User: The target is phenol hydroxylase from Gammaproteobacteria, possibly a single domain of it.

Target sequence: MMVNSNVESDEPIKQAHFVHVTGILKNKFVEFDYSIGTPTLYVELVLPFKQFRQFCIKHDVEELTTEQQHEVELDKLKWRHGQLD

Starting nanobody, numbered sequentially along the chain: QVQLVESGGGLVQAGGSLRLSCAASGSISSLDVMGWYRQAPGKQRELVATIFLPSLTDYADSVKGRFTISRDNAKNTVYLQMNSLKPEDTAVYYCRHEPIARRRGGPYWGQGTQVTVSS

Folding the sequences together gives this model.
């Protein structure tokens, strides 16, 4: 007999994984911003290019659109202002 | 589903130059790997050049210093500039698209364009 725990909370949440390349280091490494679901909530990562390619495939990443890049830039301005407080 | 169309091949004398183009029918992400391969009669298809990001290019040793791969993402087009051509460069040249971002298939190949270098 399966215990029916009180679960309507297991709705699947499918979140996109976003990548935005910000630089190339020493012609060996890719610098990039990585976010899940929300492009403005990103972490800065660095990987060698082969590992970066594997990372992108593994996570089925999307590239930021021009509009998303703009939104991230605007959010950085808000974040910088708040940090100065 | 993505179609690749090569152009720019032809007959050229040794020491001459050609510029190959590969136009994609669908969008190509800057994260995708694009490349040029070639196949001479009776030989296996071999890698000529790849481009992953604007500055991440790789070349076969036989073409380093003579060939340059580039891409124009606004035009969905990849180029191969071939300088100082040699008879040994005679082959059918193929464009290859390896999707990386949101990969839903591939790799995809073009139909090829003939390059013939006369001595």
């Amino acid at each position: 007999m399966m215990v029916n725990s009180n679960v309507e909370s297991d709705e699947p949440i499918k979140q996109a994984h976003f990548v935005h390349v910000t630089g190339i280091l020493k012609n060996k490494f890719v610098e990039f911003d990585y976010s899940i679901g929300t492009p403005t909530l990103y972490v800065e990562l660095v990987l060698p290019f082969k590992q970066f390619r594997q990372f992108c495939i593994k996570h089925d990443v999307e590239e930021l659109t021009t509009e998303q890049q703009h939104e991230v830039e605007l959010d950085k301005l808000k974040w910088r202002h708040g940090q100065l407080d | 589903q993505v179609q690749l169309v090569e152009s720019g091949g032809g007959l050229v004398q040794a020491g001459g130059s050609l510029r190959l183009s590969c136009a994609a029918s669908g969008s190509i992400s800057s994260l995708d790997v694009m490349g040029w391969y070639r196949q001479a009669p009776g030989k296996q298809r071999e890698l000529v050049a790849t481009i992953f990001l604007p500055s991440l290019t790789d070349y076969a040793d036989s073409v380093k210093g003579r060939f340059t791969i580039s891409r124009d993402n606004a035009k969905n087009t990849v180029y191969l500039q071939m300088n100082s051509l040699k008879p040994e460069d005679t082959a059918v040249y193929y464009c290859r698209h390896e999707p990386i971002a949101r990969r839903r298939g591939g790799p995809y190949w073009g139909q090829g364009t003939q390059v013939t270098v006369s001595s």

Expert: Every structure and outcome here reflects how a computational model sees the interface, and none is a laboratory measurement.

User: The first round is I100→K in the binder's CDR3, where isoleucine rests against the target's R53 and C56. What happens?

Expert: Predicted affinity is lower, and the binder has no reliable placement. Lysine probably fits poorly because it brings a positive charge to a greasy contact beside the target's positive R53.

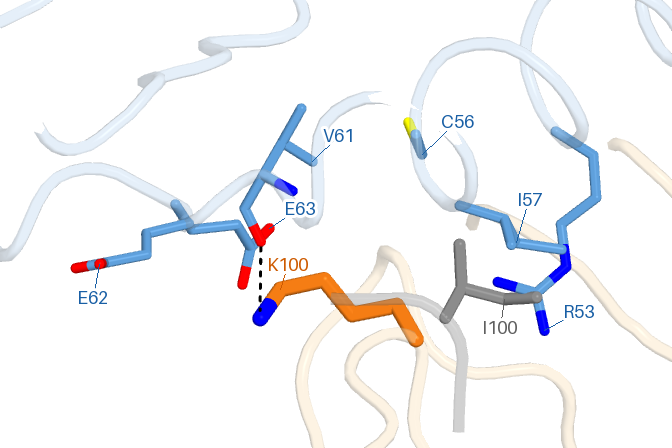
I100→K near target R53 and C56, with the old side chain gray, the new one orange and target residues blue. Each close-up shows one of several predicted models, with close polar atoms joined by dashes; the text counts only contacts that most of the models share.

User: What about V33→F in CDR1? The valine only grazes target R53.

Expert: Predicted affinity is essentially unchanged, so the starting design stays. The ring lies against R53, but binder I100 loses its own contact there, perhaps an even trade.

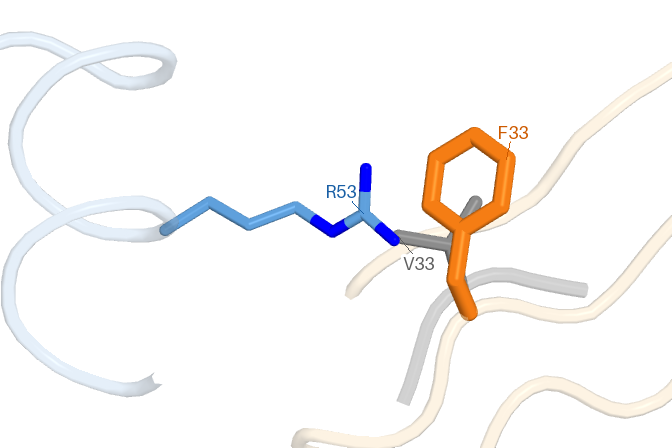
V33→F beside target R53.

User: Next is I100→L, again replacing the isoleucine on target R53 and C56.

Expert: Predicted affinity is much higher, making this the best design so far. Leucine keeps those contacts and reaches target F52, while the binder's own F52 picks up target V21. Leucine is just as hydrophobic but branches farther from the backbone, which seems to suit this helix surface. Later rounds carry L100.

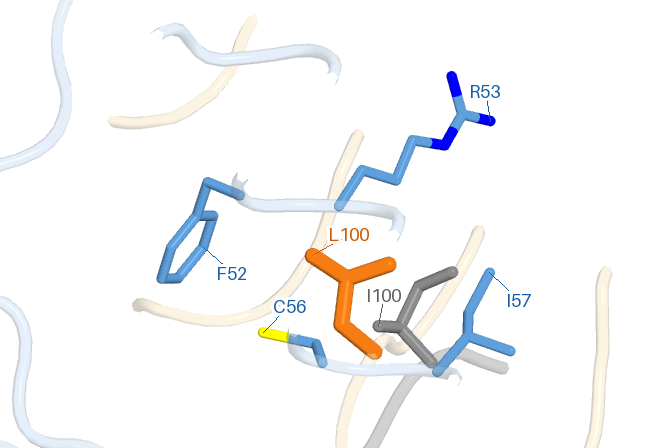
I100→L with target F52, R53, C56 and I57.

User: Now V33→T, S55→D and A101→L together. V33 currently contacts target F49, S55 in CDR2 brushes target I24 and N27, and A101 in CDR3 sits against target E63.

Expert: Predicted affinity drops sharply, and no dependable pose emerges. Added polarity near hydrophobic residues or crowding at position 101 could be responsible, but the mutations cannot be separated.

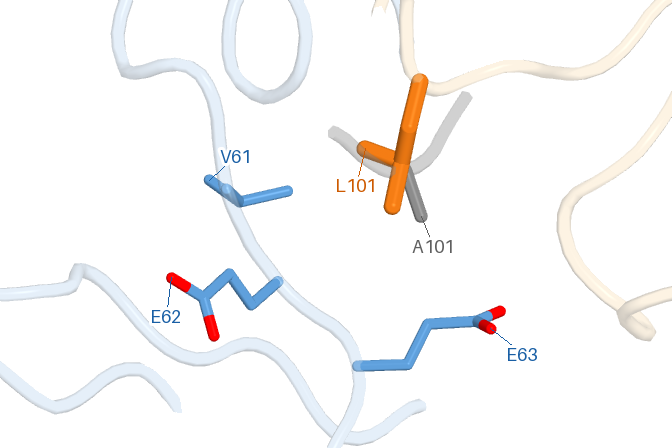
A101→L near target V61, E62 and E63.

User: How do S30→H and T57→I fare? S30 in CDR1 skims target E63, and T57 in CDR2 makes a backbone hydrogen bond to target N27.

Expert: The pair gives lower predicted affinity. Histidine settles against target V21, and isoleucine keeps the backbone bond. These contacts don't explain the decline.

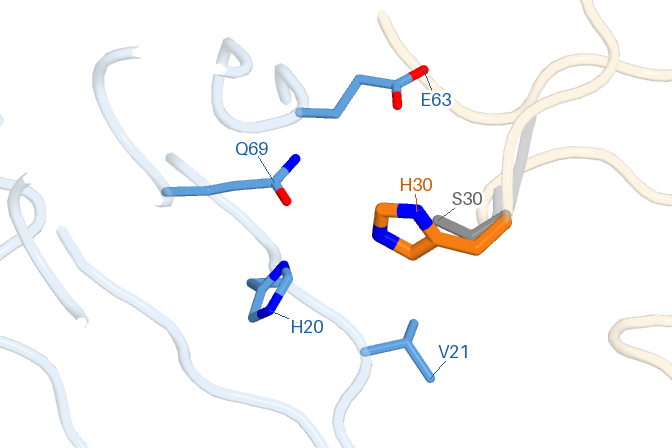
S30→H with target H20, V21 and E63.

User: Take S29→P, L56→A and E98→A. S29 in CDR1 hydrogen-bonds to target E63, L56 in CDR2 lies on target I24, K28 and F49, and E98 in CDR3 forms a salt bridge with target R53.

Expert: Predicted affinity is far lower. The binder shifts, proline only grazes E63, A56 retains just F49, and the salt bridge to R53 disappears. Binder F52 also leaves target V21 and I24. Losing hydrophobic cover and a charge pair together plausibly loosens the fit.

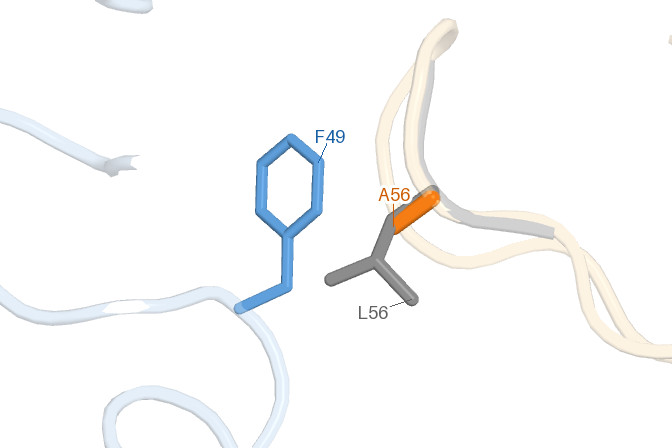
L56→A near target F49, with the old binder laid onto the new pose.

User: And L31→K alone? This CDR1 leucine nestles against target V19, F52 and E63.

Expert: It leaves predicted affinity much lower. Lysine merely brushes target V21 and E63, and binder L100 loses target R53. Despite the acidic E63 nearby, this position appears to need a hydrophobic side chain for target V19 and F52.

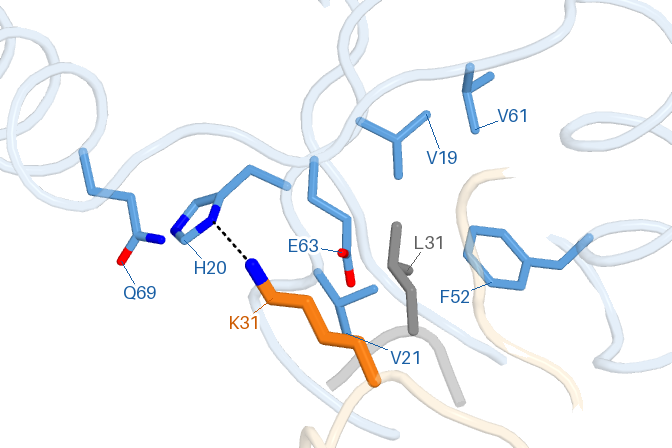
L31→K with target V19, V21, F52 and E63.

User: The next round pairs F52→L with A101→T. The binder's F52, in CDR2, covers target V21, I24, V30, F49 and F52, while A101 touches target E63.

Expert: There is a large fall in predicted affinity, with no trustworthy pose. Leucine may be too small to span that hydrophobic patch, though threonine could also contribute.

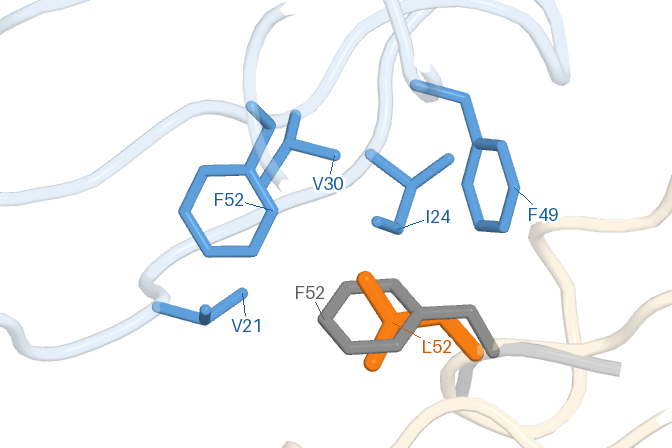
Binder F52→L with target V21, I24, V30, F49 and F52.

User: What about F52→A, on that same patch, with R102→I? R102 in CDR3 forms salt bridges with target D60 and E62 and a backbone hydrogen bond with target V61, though it also lies near the positive target K14.

Expert: Predicted affinity comes out lower. Alanine reaches only target F49, and isoleucine just skims target I57. Both the uncovered patch and the missing salt bridges are likely costs.

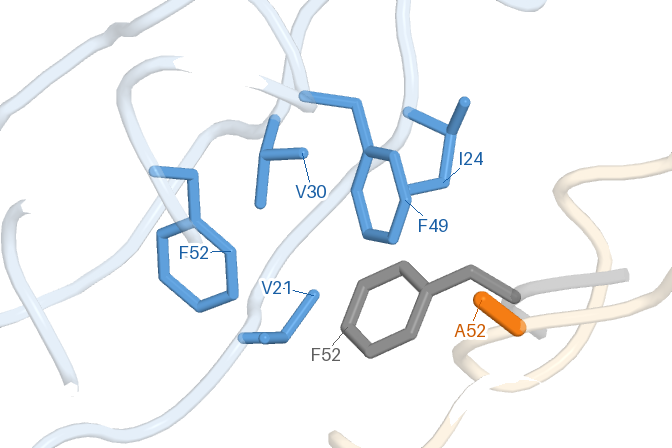
Binder F52→A with target V21, I24, V30, F49 and F52.

User: Now S29→K, replacing the serine that hydrogen-bonds to target E63.

Expert: Much lower predicted affinity follows. Lysine makes only glancing contact with E63, with no salt bridge. Binder S30 takes up a hydrogen bond to E63, but binder F52 loses target V21, I24 and V30. That loosening may matter more than the serine's bond.

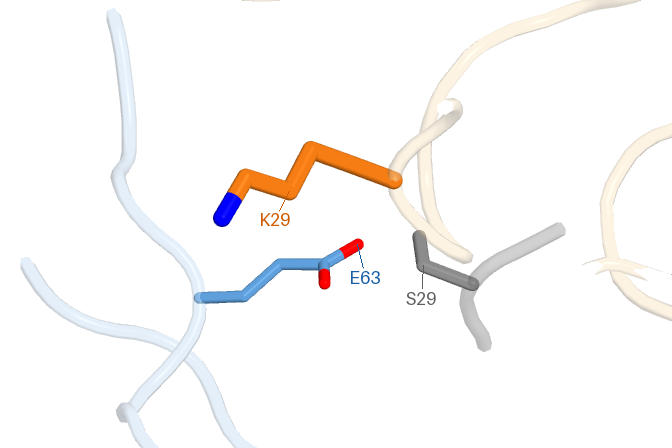
S29→K beside target E63.

User: Consider F52→Y, P99→R and R104→P. Binder F52 spans the hydrophobic patch. In CDR3, P99 has no lasting target contact and R104 grazes target E63.

Expert: Predicted affinity is lower here. Tyrosine holds target V30, F49 and F52 but gives up V21 and I24, and neither new CDR3 residue engages the target steadily. The hydroxyl may sit badly on the patch, or the moved proline may reshape the loop.

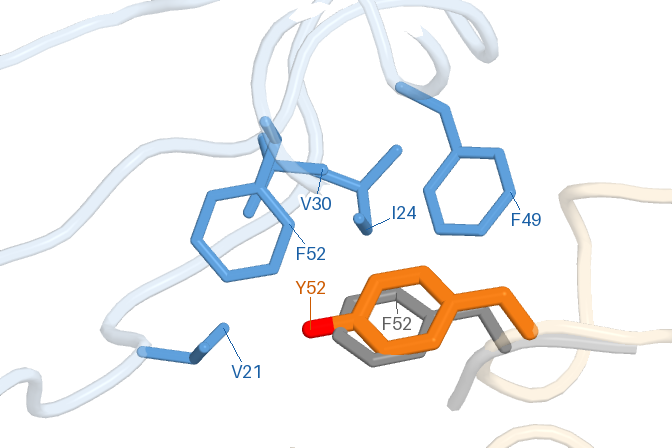
Binder F52→Y with target V21, I24, V30, F49 and F52.

User: What if F52→L comes with L100→F? Binder F52 lies across the patch, and L100 rests on target F52, R53 and C56.

Expert: The swap yields far lower predicted affinity and no credible placement. Both residues remain hydrophobic, which suggests that shape matters at one or both sites.

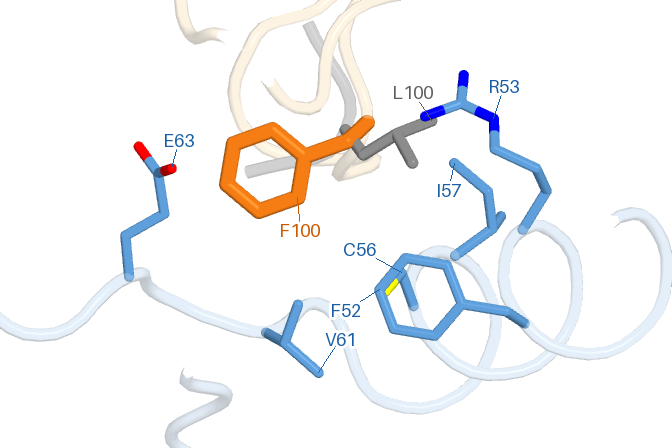
L100→F near target F52, R53 and C56.

User: Next come S55→E and A101→Q. The serine lightly touches target I24 and N27, and the alanine abuts target E63.

Expert: Predicted affinity falls steeply. Glutamate lies on I24, and glutamine hydrogen-bonds to the backbone of target V61. Meanwhile, binder L31 loses target V19 and binder V33 loses target F49. The longer side chains may displace the binder from its hydrophobic contacts.

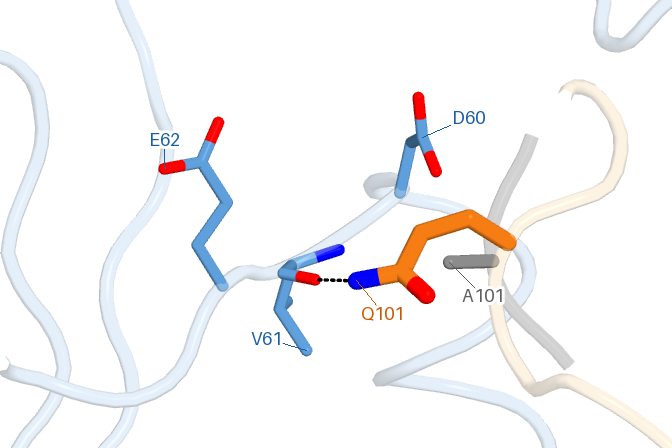
A101→Q with target D60, V61 and E62, with the old binder laid onto the new pose.

User: How about L31→H, F52→W and R102→H? L31 contacts target V19, F52 and E63, binder F52 covers the patch, and R102 pairs with target D60 and E62.

Expert: Predicted affinity is much lower, and the pose is uncertain. Histidine is more polar than leucine and usually lacks arginine's charge, while tryptophan is bulkier than phenylalanine. Any of these could disturb the fit.

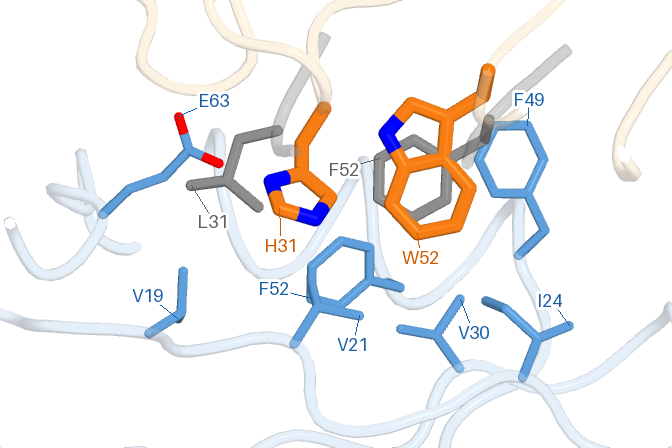
Binder F52→W and L31→H near target V19, V21, I24, F49 and F52.

User: Then L56→E with R102→Y. L56 lies against target I24, K28 and F49, and R102 engages target D60, V61 and E62.

Expert: This brings a large drop in predicted affinity. The binder moves, glutamate keeps only F49, and tyrosine finds no steady partner. A charge at the hydrophobic patch and the lost salt bridges probably both hurt.

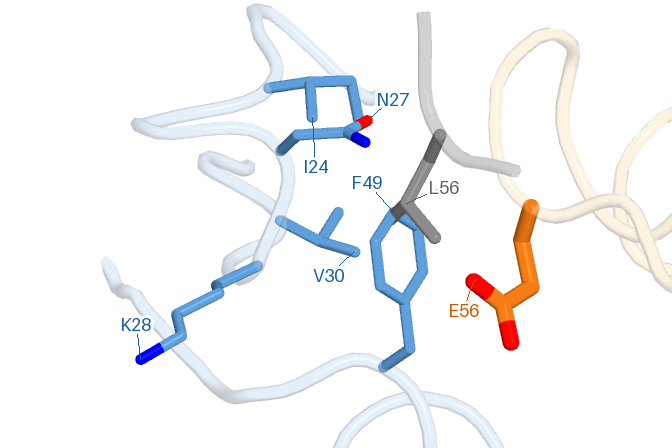
L56→E with target I24, N27, K28, V30 and F49.

User: What do S30→N and L53→M do? S30 skims target E63, and L53 in CDR2 sits on target V21 and I24.

Expert: Predicted affinity is higher, and both carry forward into the best design so far. Asparagine brushes V21, and methionine keeps both of leucine's contacts. Binder R103 gains a salt bridge with target E62, although binder R102 loses its backbone bond and L31 loses target V19. Methionine's flexibility or the new charge pair may help, but neither mutation is tested alone.

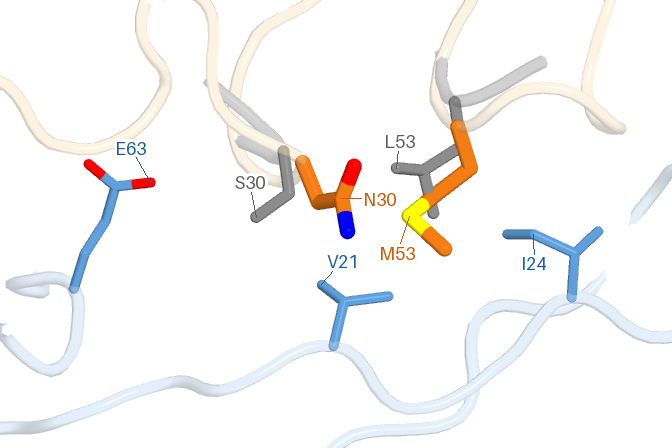
L53→M and S30→N with target V21, I24 and E63.

User: Now S29→Y, P54→E and R103→K. S29 hydrogen-bonds to target E63, P54 in CDR2 has no stable contact, and R103 in CDR3 forms that salt bridge with target E62.

Expert: Together they give higher predicted affinity, so all three join the best design so far. Tyrosine only grazes E63, glutamate stays clear of the target, and lysine keeps the salt bridge. Binder N30 gains a backbone hydrogen bond to E63, L31 regains target V19, and binder D32 no longer sits near the like-charged E63. The benefit may come from a better-seated CDR1, and the serine's bond appears dispensable.

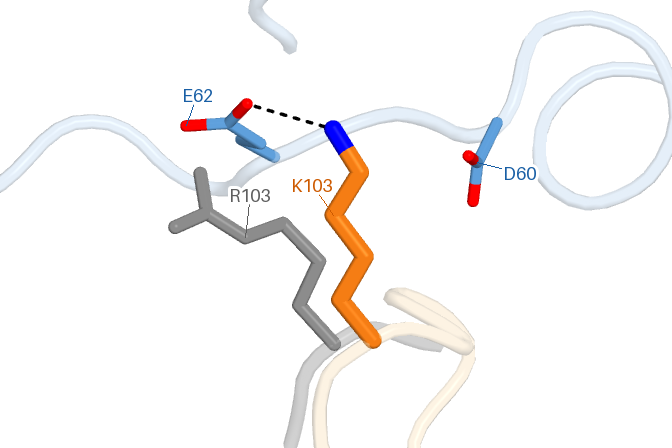
R103→K near target D60 and E62.

User: And R102→T alone? By now the arginine rests against target I57.

Expert: Predicted affinity is far lower. Threonine hydrogen-bonds to target D60, but binder L31 and L100 both lose target F52, and binder F52 loses target V21. Arginine's length or charge may help position CDR3 so that the hydrophobic contacts hold.

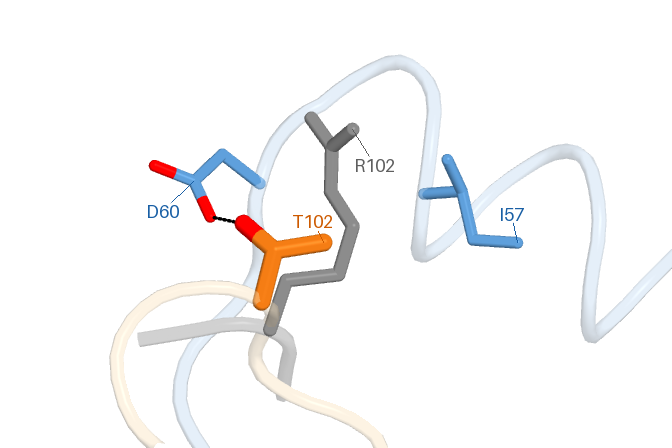
R102→T with target I57 and D60.

User: What about M53→Y, E98→W and L100→F? M53 contacts target V21 and I24, E98 pairs with target R53, and L100 lies on target F52, R53 and C56.

Expert: The result is much lower predicted affinity. Tyrosine keeps methionine's contacts, tryptophan leans on R53 without a salt bridge, and F100 moves to target V61, E62 and E63. The vacated helix site and the lost charge pair are plausible causes.

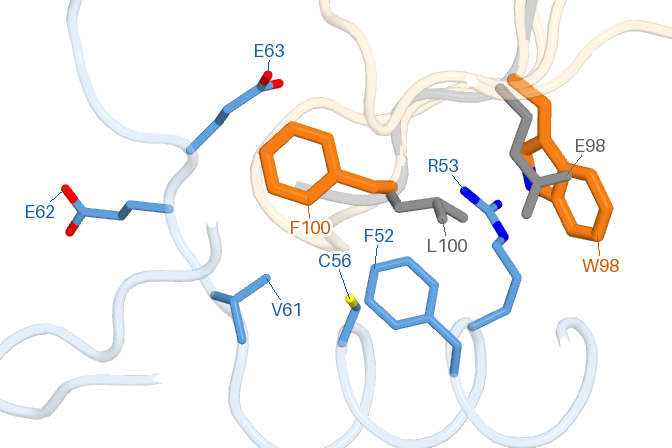
L100→F and E98→W with target F52, R53, C56, V61, E62 and E63.

User: Which design is best overall?

Expert: The one carrying S29→Y, S30→N, L53→M, P54→E, I100→L and R103→K. Its modelled interface is confident, and its predicted affinity is much higher than the starting design's.

Its sequence is: QVQLVESGGGLVQAGGSLRLSCAASGSIYNLDVMGWYRQAPGKQRELVATIFMESLTDYADSVKGRFTISRDNAKNTVYLQMNSLKPEDTAVYYCRHEPLARKRGGPYWGQGTQVTVSS

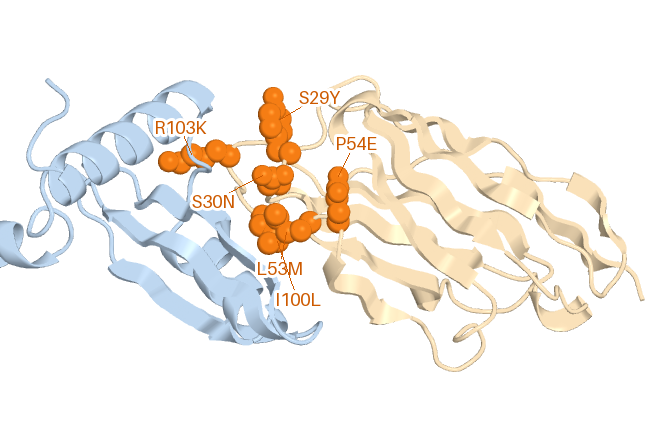
The whole final complex, with the target pale blue, the binder pale orange and side chains that differ from the start as orange spheres.

User: What does this target want from a binder?

Expert: The predictions favor close hydrophobic cover of target V19, V21, I24, V30, F49 and F52. On the binder, that means leucine at 31, phenylalanine at 52, methionine or leucine at 53 and leucine at 56. Every replacement of binder F52 fares worse, though always alongside other mutations. The clearest gain is leucine at binder position 100, fitted against target F52, R53 and C56.

Around this core, they favor binder E98 opposite target R53, a positive residue at 103 opposite target E62, and arginine kept at 102. Backbone hydrogen bonds run from binder N30 and L31 to target E63, and from binder T57 to target N27.

They disfavor lysine at binder positions 29, 31 and 100, and threonine at 102. Less certainly, because the mutations come in groups, they disfavor an aromatic ring at 100, acidic residues at 55 or 56, and larger side chains at 101. Above all, they argue against gaining a polar contact at the expense of the hydrophobic core.